# Shaping a minibinder for a Streptomyces primase/polymerase domain protein

A phenylalanine projects from a strand of the target, where two helices of an 84-residue minibinder meet it. The target is a DNA primase/polymerase bifunctional N-terminal domain-containing protein from Streptomyces, and the sequence shown may be one domain of it. Every structure and outcome here comes from prediction, not measurement.

Target sequence: MTMPTTTEPRRHTFAPTPSPAPRTLVDRVRDLQGPRSGGWALVPLGGPLFDAVITAGGETGRRVIARMDEIERAGLGAQGPACGPVVEDPDRGWLIWLVPPGTSERWRPHGEVACLGRPHVLFLPPLTRTRPPGVFWRRRLHGDRLVSPASLYDLFSLDRVPGEGRDAFR

Starting binder: YDYKELKGQIIKATLQKADFKNDSLEEVEEAYYEVVDFFKEQYDIDEKEFEKGAKLALKEVIKLYKKYKKTGTLPPQYKFYLEK

Folding the sequences together gives this model.
């Protein structure tokens, strides 16, 4: 195990060193990505960055992503109701929707949809990894934009594919 | 973060990286050490709390792995990590 090159002045806290000016969420994620990690970031959920909603990568998830893409192309970008970053893990069959911090504390139980916060941890791929194989950014992280939890909750309530069994997210 | 929180975070990160169904114990331990390296690289962590939390996490990961291999189950707080 090689020693981290920048740890000497930072051994007394668990948080990344704050910058002198407010950094965007994308900048803060980039700060976590180190050369020895291959550009991956380990993010404890329930902290200041975001929580995560996990859905199956089925037809409903694809439809919600398509709606986000359509809203963004129409020039409504991050101001759309569910428009925000999504990570896909094709090996697990997951879509991972990044939502505001604290969402997991307010999330009502929802069938096959789990919202994760503390004490869960999420591995995020390099921000440039936008295609399979492996985990990738299905929708990229831009500035401070996150997925709207209320809109996401409603979309998965209305568009749930009939006949899919309950599985992994409980 | 104190050592109890670090322990839990390290366990859950290890369960996210490891594949208990297909991994050997040695592969699970390797995932654990990679997680420890991620924490050390990315976060400024109190050395005493981290060392204590990490030691306890390894013991629990090994216990969970052995239980999983014997019974096919994990405690409810970890069941999420078995699903695909």
């Amino acid at each position: 195990m090689t020693m981290p090159t920048t740890t000497e002045p930072r051994r007394h806290t668990f948080a990344p060193t704050p910058s002198p000016a407010p950094r965007t969420l994308v900048d803060r994620v980039r700060d976590l990505q180190g050369p020895r990690s291959g550009g991956w970031a380990l993010v404890p959920l329930g902290g200041p960055l975001f929580d995560a909603v996990i859905t199956a990568g089925g037809e409903t998830g694809r439809r919600v992503i398509a709606r986000m893409d359509e809203i963004e192309r129409a020039g409504l970008g991050a101001q759309g109701p569910a428009c925000g970053p999504v990570v896909e893990d094709p090996d697990r069959g997951w879509l991972i929707w990044l939502v505001p911090p604290g969402t997991s504390e307010r999330w009502r139980p929802h069938g096959e949809v789990a919202c994760l916060g503390r004490p869960h941890v999420l591995f995020l791929p390099p921000l440039t990894r936008t295609r399979p194989p492996g985990v990738f950014w299905r929708r990229r992280l831009h500035g401070d934009r996150l997925v709207s939890p209320a809109s996401l909750y409603d979309l998965f309530s209305l568009d749930r594919v009939p006949g899919e069994g309950r599985d992994a997210f409980r | 973060y104190d050592y109890k929180e670090l322990k839990g975070q390290i366990i859950k990160a290890t369960l996210q990286k490891a594949d208990f169904k297909n991994d050997s114990l040695e592969e699970v331990e390797e995932a654990y050490y990679e997680v420890v390296d991620f924490f050390k690289e990315q976060y400024d962590i109190d050395e005493k709390e981290f060392e204590k939390g990490a030691k306890l996490a390894l013991k629990e990961v090994i216990k969970l792995y052995k239980k999983y291999k014997k019974t096919g189950t994990l405690p409810p707080q970890y069941k999420f990590y078995l699903e695909k």

That phenylalanine is target Phe123. Binder helix 1 runs past it toward target Arg118, helix 2 faces the target stretch from Leu32 to Pro44, and helix 4 lies near target Trp94 and His120. Each candidate is made from the running best and compared with it, beginning with the starting binder.

## Phe123 and the neighboring backbone

The first candidate carries Lys17→Phe, replacing a helix 1 lysine that rests against target Phe123. It is strongly disfavored by the calculation. No reliable bound arrangement emerges, so contacts cannot explain the result. The position may need a flexible or positively charged side chain.

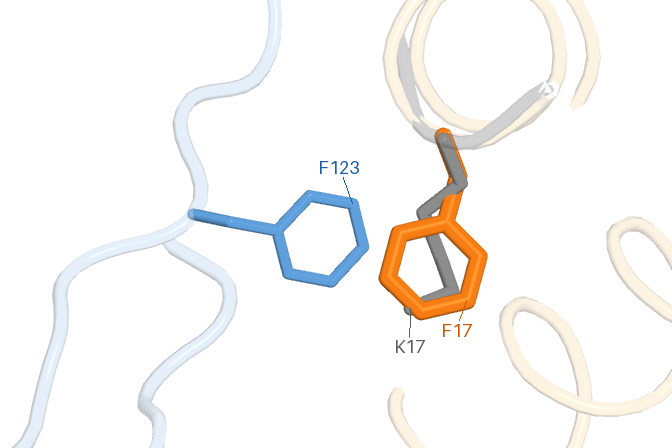
Lys17→Phe is overlaid on the earlier design's pose beside target Phe123, with the old side chain gray, the new one orange and the target blue. Each close-up shows one of several predicted models, with close polar atoms joined by dashes; the text follows the consensus of the predictions, so the two can differ.

Gln42→Tyr alters a helix 2 glutamine that hydrogen-bonds to the backbone of target Leu32, Trp40 and Leu42 and touches target Ala41. The mutation is predicted to weaken binding greatly, and the binder cannot be placed with confidence. Tyrosine's long, rigid, hydroxyl-tipped side chain may fit poorly where the amide meets the target backbone.

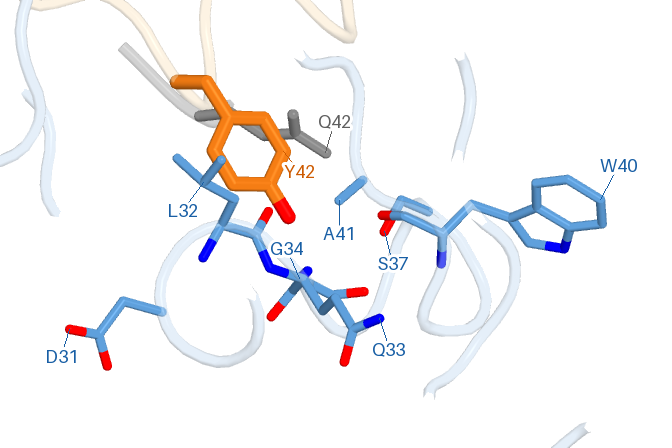
Gln42→Tyr is overlaid on the earlier design's pose near target Leu32, Ser37, Trp40 and Ala41.

Phe38→Val + Lys40→Ile also changes helix 2. Binder Phe38 nestles among target Ser37, Trp40, Leu42 and Phe123, whereas binder Lys40 has no consistent partner. The predicted effect is negative, and the pose is uncertain. Valine probably cannot span the surface that the ring covers, although the two mutations are not tested separately.

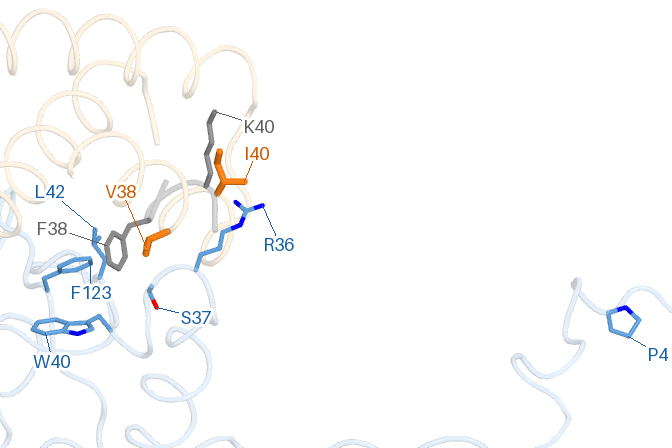
Phe38→Val + Lys40→Ile is shown with target Ser37, Trp40, Leu42 and Phe123.

## The loops bearing Arg92 and His120

Lys12→Thr + Gln16→Tyr changes successive turns of helix 1. The lysine lies along target Pro119 and His120, while the glutamine touches target Val121 and Phe123 and makes a backbone hydrogen bond to target Arg92. This candidate is strongly favored by the calculation and becomes the running best, so both mutations are carried forward.

Binder Thr12 keeps the lysine's neighbors and adds a hydrogen bond to the backbone of target Pro119. Binder Tyr16 retains the backbone bond, settles against target Arg92, Trp94 and Phe123, and hydrogen-bonds to target Asp89. A short hydroxyl side chain plausibly suits the loop, and a ring suits the aromatic patch, but neither mutation can claim the gain alone.

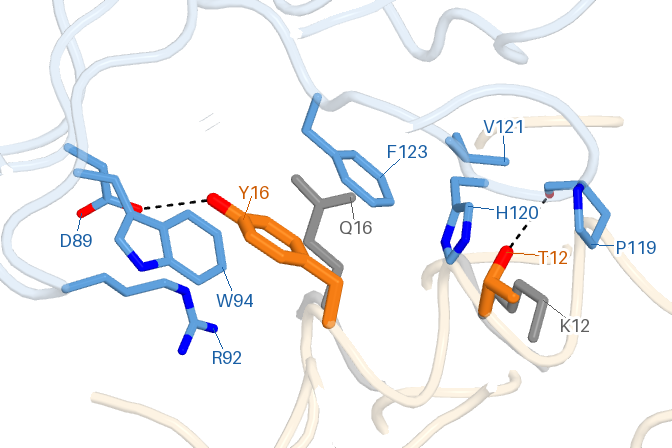
Lys12→Thr + Gln16→Tyr is shown with target Asp89, Arg92, Trp94, Pro119, His120 and Phe123.

Glu5→Asp + Tyr16→Phe shortens the acid that forms a salt bridge with target Arg118 and removes the hydroxyl that reaches target Asp89. The pair is predicted to be neutral and is not kept. Binder Asp5 loses steady contact, but binder Asp2 takes over the salt bridge, and Phe16 preserves the ring's packing. The ring at position 16 therefore seems more important than its hydroxyl.

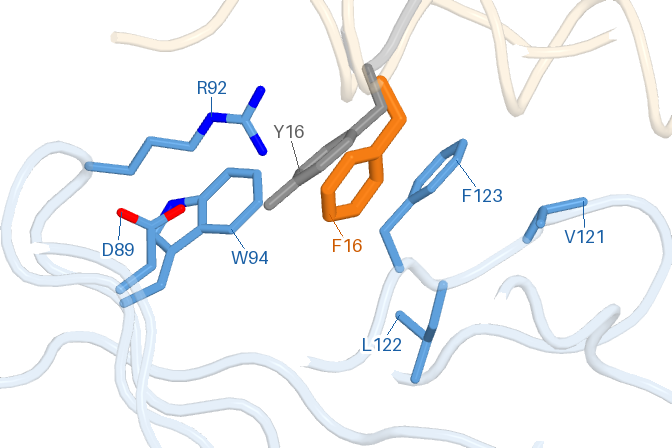
Tyr16→Phe is shown among target Asp89, Arg92, Trp94 and Phe123.

Gln77→Arg changes a binder loop residue that only grazes target His120. The calculation is indifferent, and the running best stands. Arginine makes equally marginal contact, probably too little for its charge to matter.

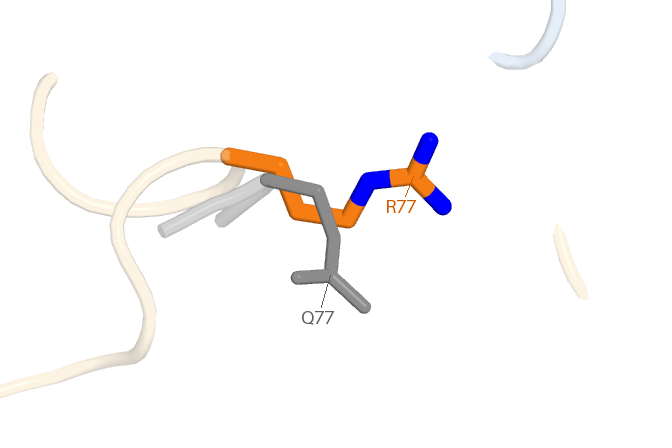
Gln77→Arg is shown with no target residue near enough to be drawn.

## The surface from Leu32 to Pro44

Tyr43→Ser falls in the loop after helix 2, where the tyrosine leans on target Leu32 and Pro44 and hydrogen-bonds to the backbone of target Leu42. The mutation is predicted to be deleterious. Serine makes no lasting contact, and binder Gln42 loses its bonds to the backbone of target Leu32 and Trp40. The tyrosine appears to steady its neighbor as well as grip the target.

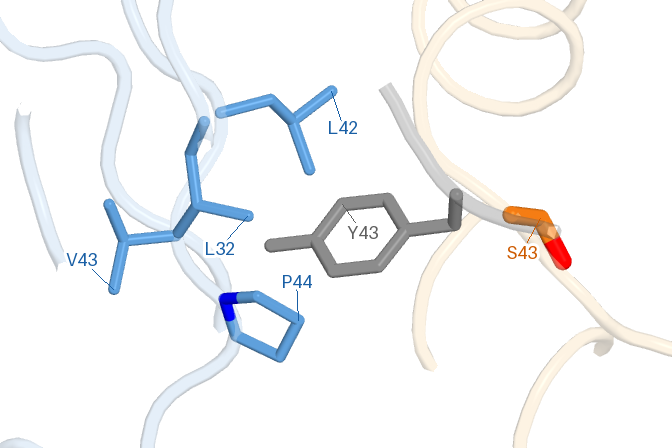
Tyr43→Ser is shown with target Leu32, Leu42, Val43 and Pro44.

Tyr43→Ile + Lys84→Gln replaces the same tyrosine along with the binder's terminal lysine, which brushes target Arg92. This candidate is disfavored by the calculation. Binder Ile43 fails to engage, Gln84 only skims target Arg92 and Trp94, and binder Gln42 loses its bonds to target Trp40 and Leu42. The resemblance to the serine variant points to position 43 and suggests that hydrophobicity alone cannot replace tyrosine's reach.

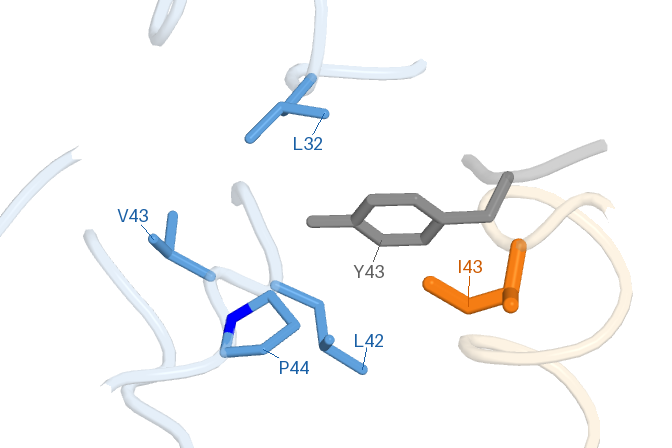
Tyr43→Ile is shown beside target Leu32, Leu42, Val43 and Pro44.

Gln42→Phe removes the amide that bonds to the target backbone and, in the running best, to target Ser37. The predicted effect is neutral, and glutamine stays. The ring lies against target Ser37, Trp40, Ala41 and Leu42, while binder Ala13, Phe38 and Tyr43 each give up some packing. New nonpolar contact may offset the lost hydrogen bonds. Bulk alone thus cannot explain the Gln42→Tyr result, which may reflect the extra hydroxyl or the absence of Thr12 and Tyr16 from that binder.

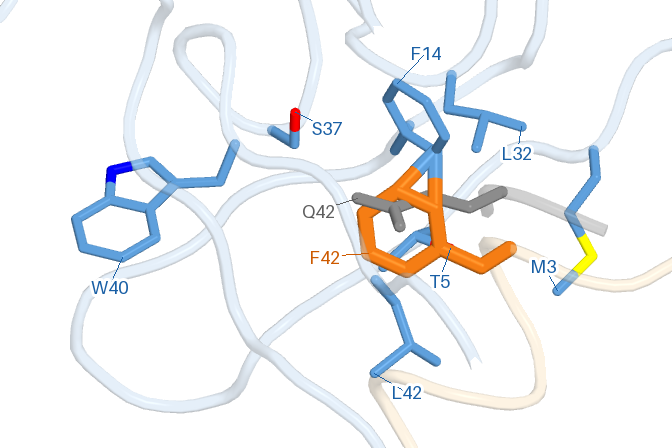
Gln42→Phe is shown with target Leu32, Ser37, Trp40 and Leu42.

## Helix 1 along Val121 and Phe123

Lys17→Arg exchanges the lysine beside target Phe123 for another basic residue. It is predicted to be neutral and is not carried forward. Arginine maintains the contact, although binder Tyr16 loses its bond to target Asp89. Together with Lys17→Phe, this suggests a preference for a long, flexible, positive side chain.

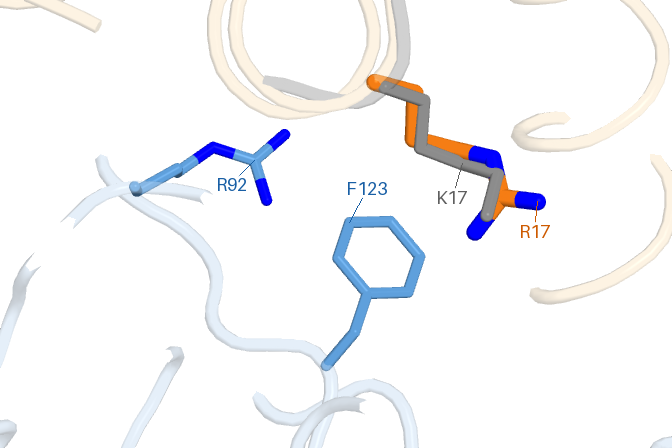
Lys17→Arg is shown with target Arg92 and Phe123.

Ala13→Met + Gln42→Asp changes an alanine facing target Val121 and Phe123, together with the backbone-binding glutamine. The predicted effect is strongly negative, with no trustworthy pose to inspect. Methionine may crowd the strand, and aspartate is shorter than glutamine and lacks its hydrogen-bond donor. Either or both could be responsible.

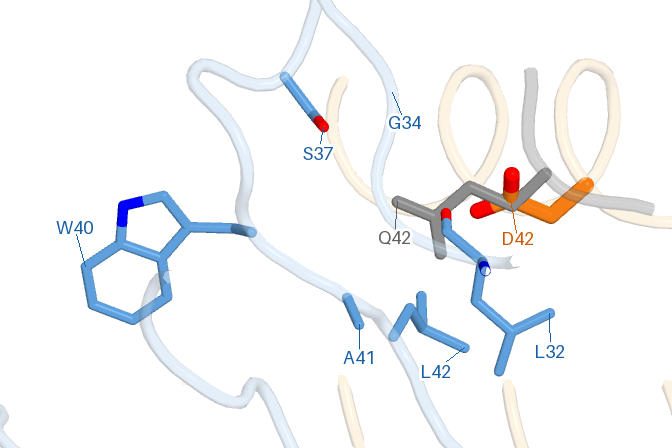
Gln42→Asp is overlaid on the earlier design's pose near target Leu32, Ser37, Trp40 and Leu42.

Gln9→Ile replaces a glutamine that contacts target Pro44 and Val121. It is predicted to weaken binding. Isoleucine touches the same residues, and binder Tyr16 loses its bond to target Asp89. Because neutral candidates also lose that bond, the contacts leave this result unexplained.

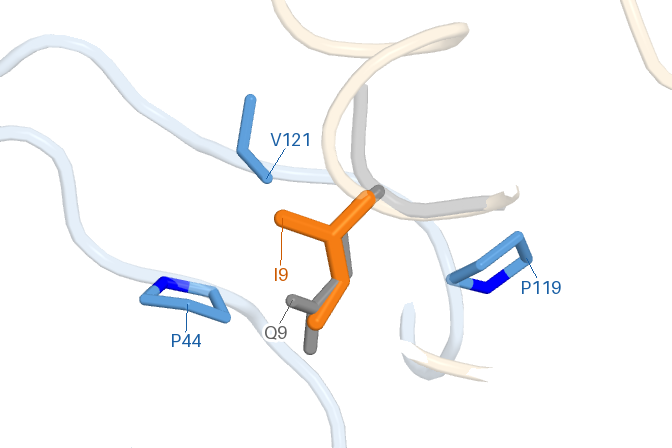
Gln9→Ile is shown with target Pro44, Pro119 and Val121.

## The rim and center of the interface

Glu41→His + Tyr81→Leu alters separate edges of the site. Binder Glu41 lies against target Gly34 and Arg36 and hydrogen-bonds to the backbone of Arg36 and Ser37. Binder Tyr81 both touches and hydrogen-bonds to target His120. The combination is predicted to be deleterious. The histidine retains only packing with target Arg36, and the leucine leaves His120, making a backbone hydrogen bond to target Arg92 instead. Lost polar contacts at either edge could account for the decline.

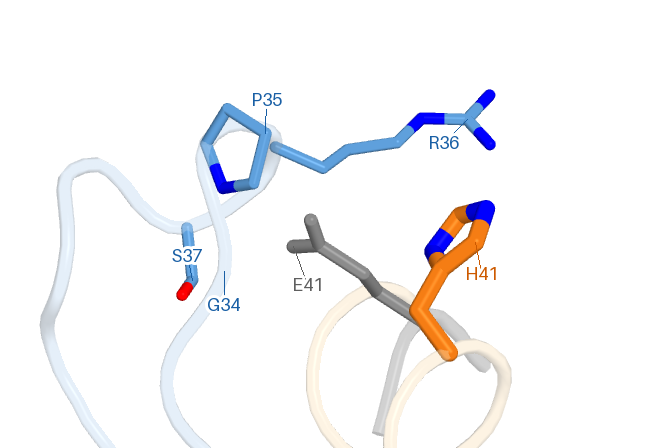
Glu41→His is shown with target Gly34, Pro35, Arg36 and Ser37.

Phe39→Ala + Tyr43→Ser removes two binder rings, the first resting on target Leu42 and the second on target Leu32 and Pro44. The calculation strongly disfavors this candidate. Neither small residue holds a contact, and binder Gln42 again loses its bonds to target Leu32 and Trp40. Since Tyr43→Ser alone costs less, Phe39 probably makes a contribution of its own.

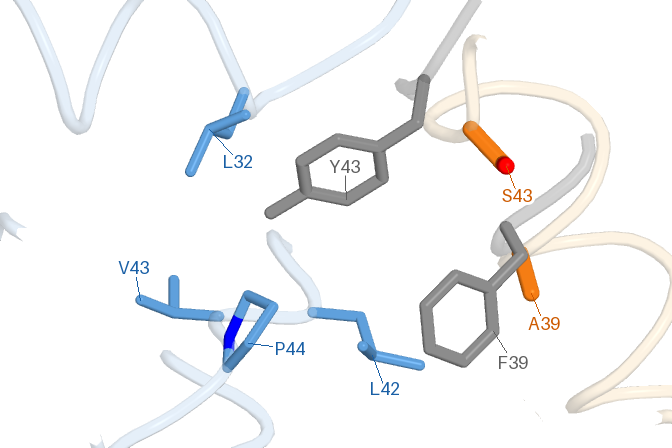
Phe39→Ala + Tyr43→Ser is shown with target Leu32, Leu42, Val43 and Pro44.

Ala13→Gly deletes the methyl group that meets target Val121 and Phe123. The mutation is predicted to be beneficial and joins the running best. Glycine hardly contacts either residue, but binder Val35 now reaches target Phe123, while the bond from binder Tyr16 to target Asp89 disappears. Glycine usually costs helix stability, so the gain may come from letting the helices settle more closely around Phe123.

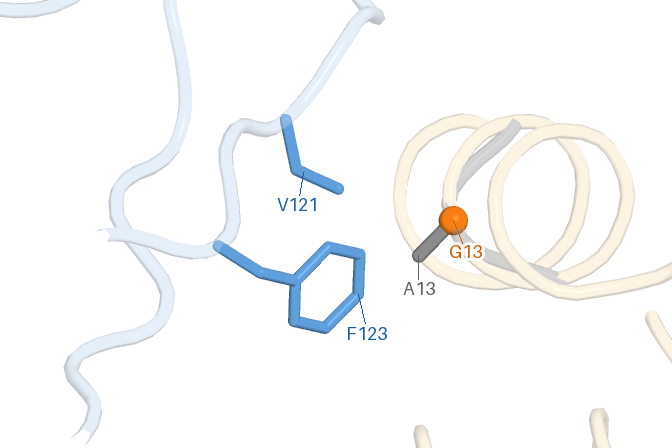
Ala13→Gly is shown with target Val121 and Phe123.

## What this target asks of a binder

The best design overall carries Lys12→Thr + Ala13→Gly + Gln16→Tyr. The calculation strongly favors it over the start and models its interface with confidence.

Final binder: YDYKELKGQIITGTLYKADFKNDSLEEVEEAYYEVVDFFKEQYDIDEKEFEKGAKLALKEVIKLYKKYKKTGTLPPQYKFYLEK

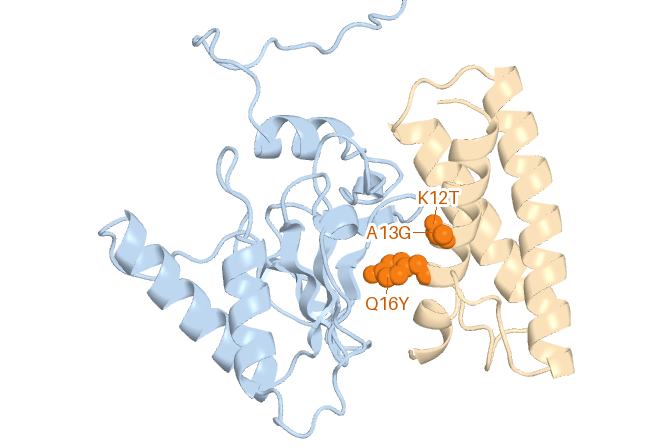
The whole final complex shows the target in pale blue and the binder in pale orange, with side chains that differ from the start as orange spheres.

On binder helix 1, the predictions favor an aromatic ring at position 16 against target Arg92, Trp94 and Phe123, paired with threonine at 12 to bond to the backbone of target Pro119. They also favor glycine over alanine at 13, glutamine over isoleucine at 9, and lysine or arginine at 17. An acid at either 5 or 2 can pair with target Arg118.

On helix 2 and the following loop, they favor binder Phe38 and Phe39 covering target Leu42, with Glu41, Gln42 and Tyr43 hydrogen-bonding to the target backbone, though phenylalanine is tolerated at 42. On helix 4, binder Tyr81 meets target His120, and Phe80, which is never varied, occupies a hydrophobic patch around target Ile54, Trp94 and Leu116.

The predictions argue against phenylalanine at binder position 17, tyrosine at 42, and small or aliphatic residues at 39 and 43. Paired mutations add less certain warnings against shrinking Phe38, placing methionine at 13 or aspartate at 42, and giving up the hydrogen bonds of Glu41 and Tyr81.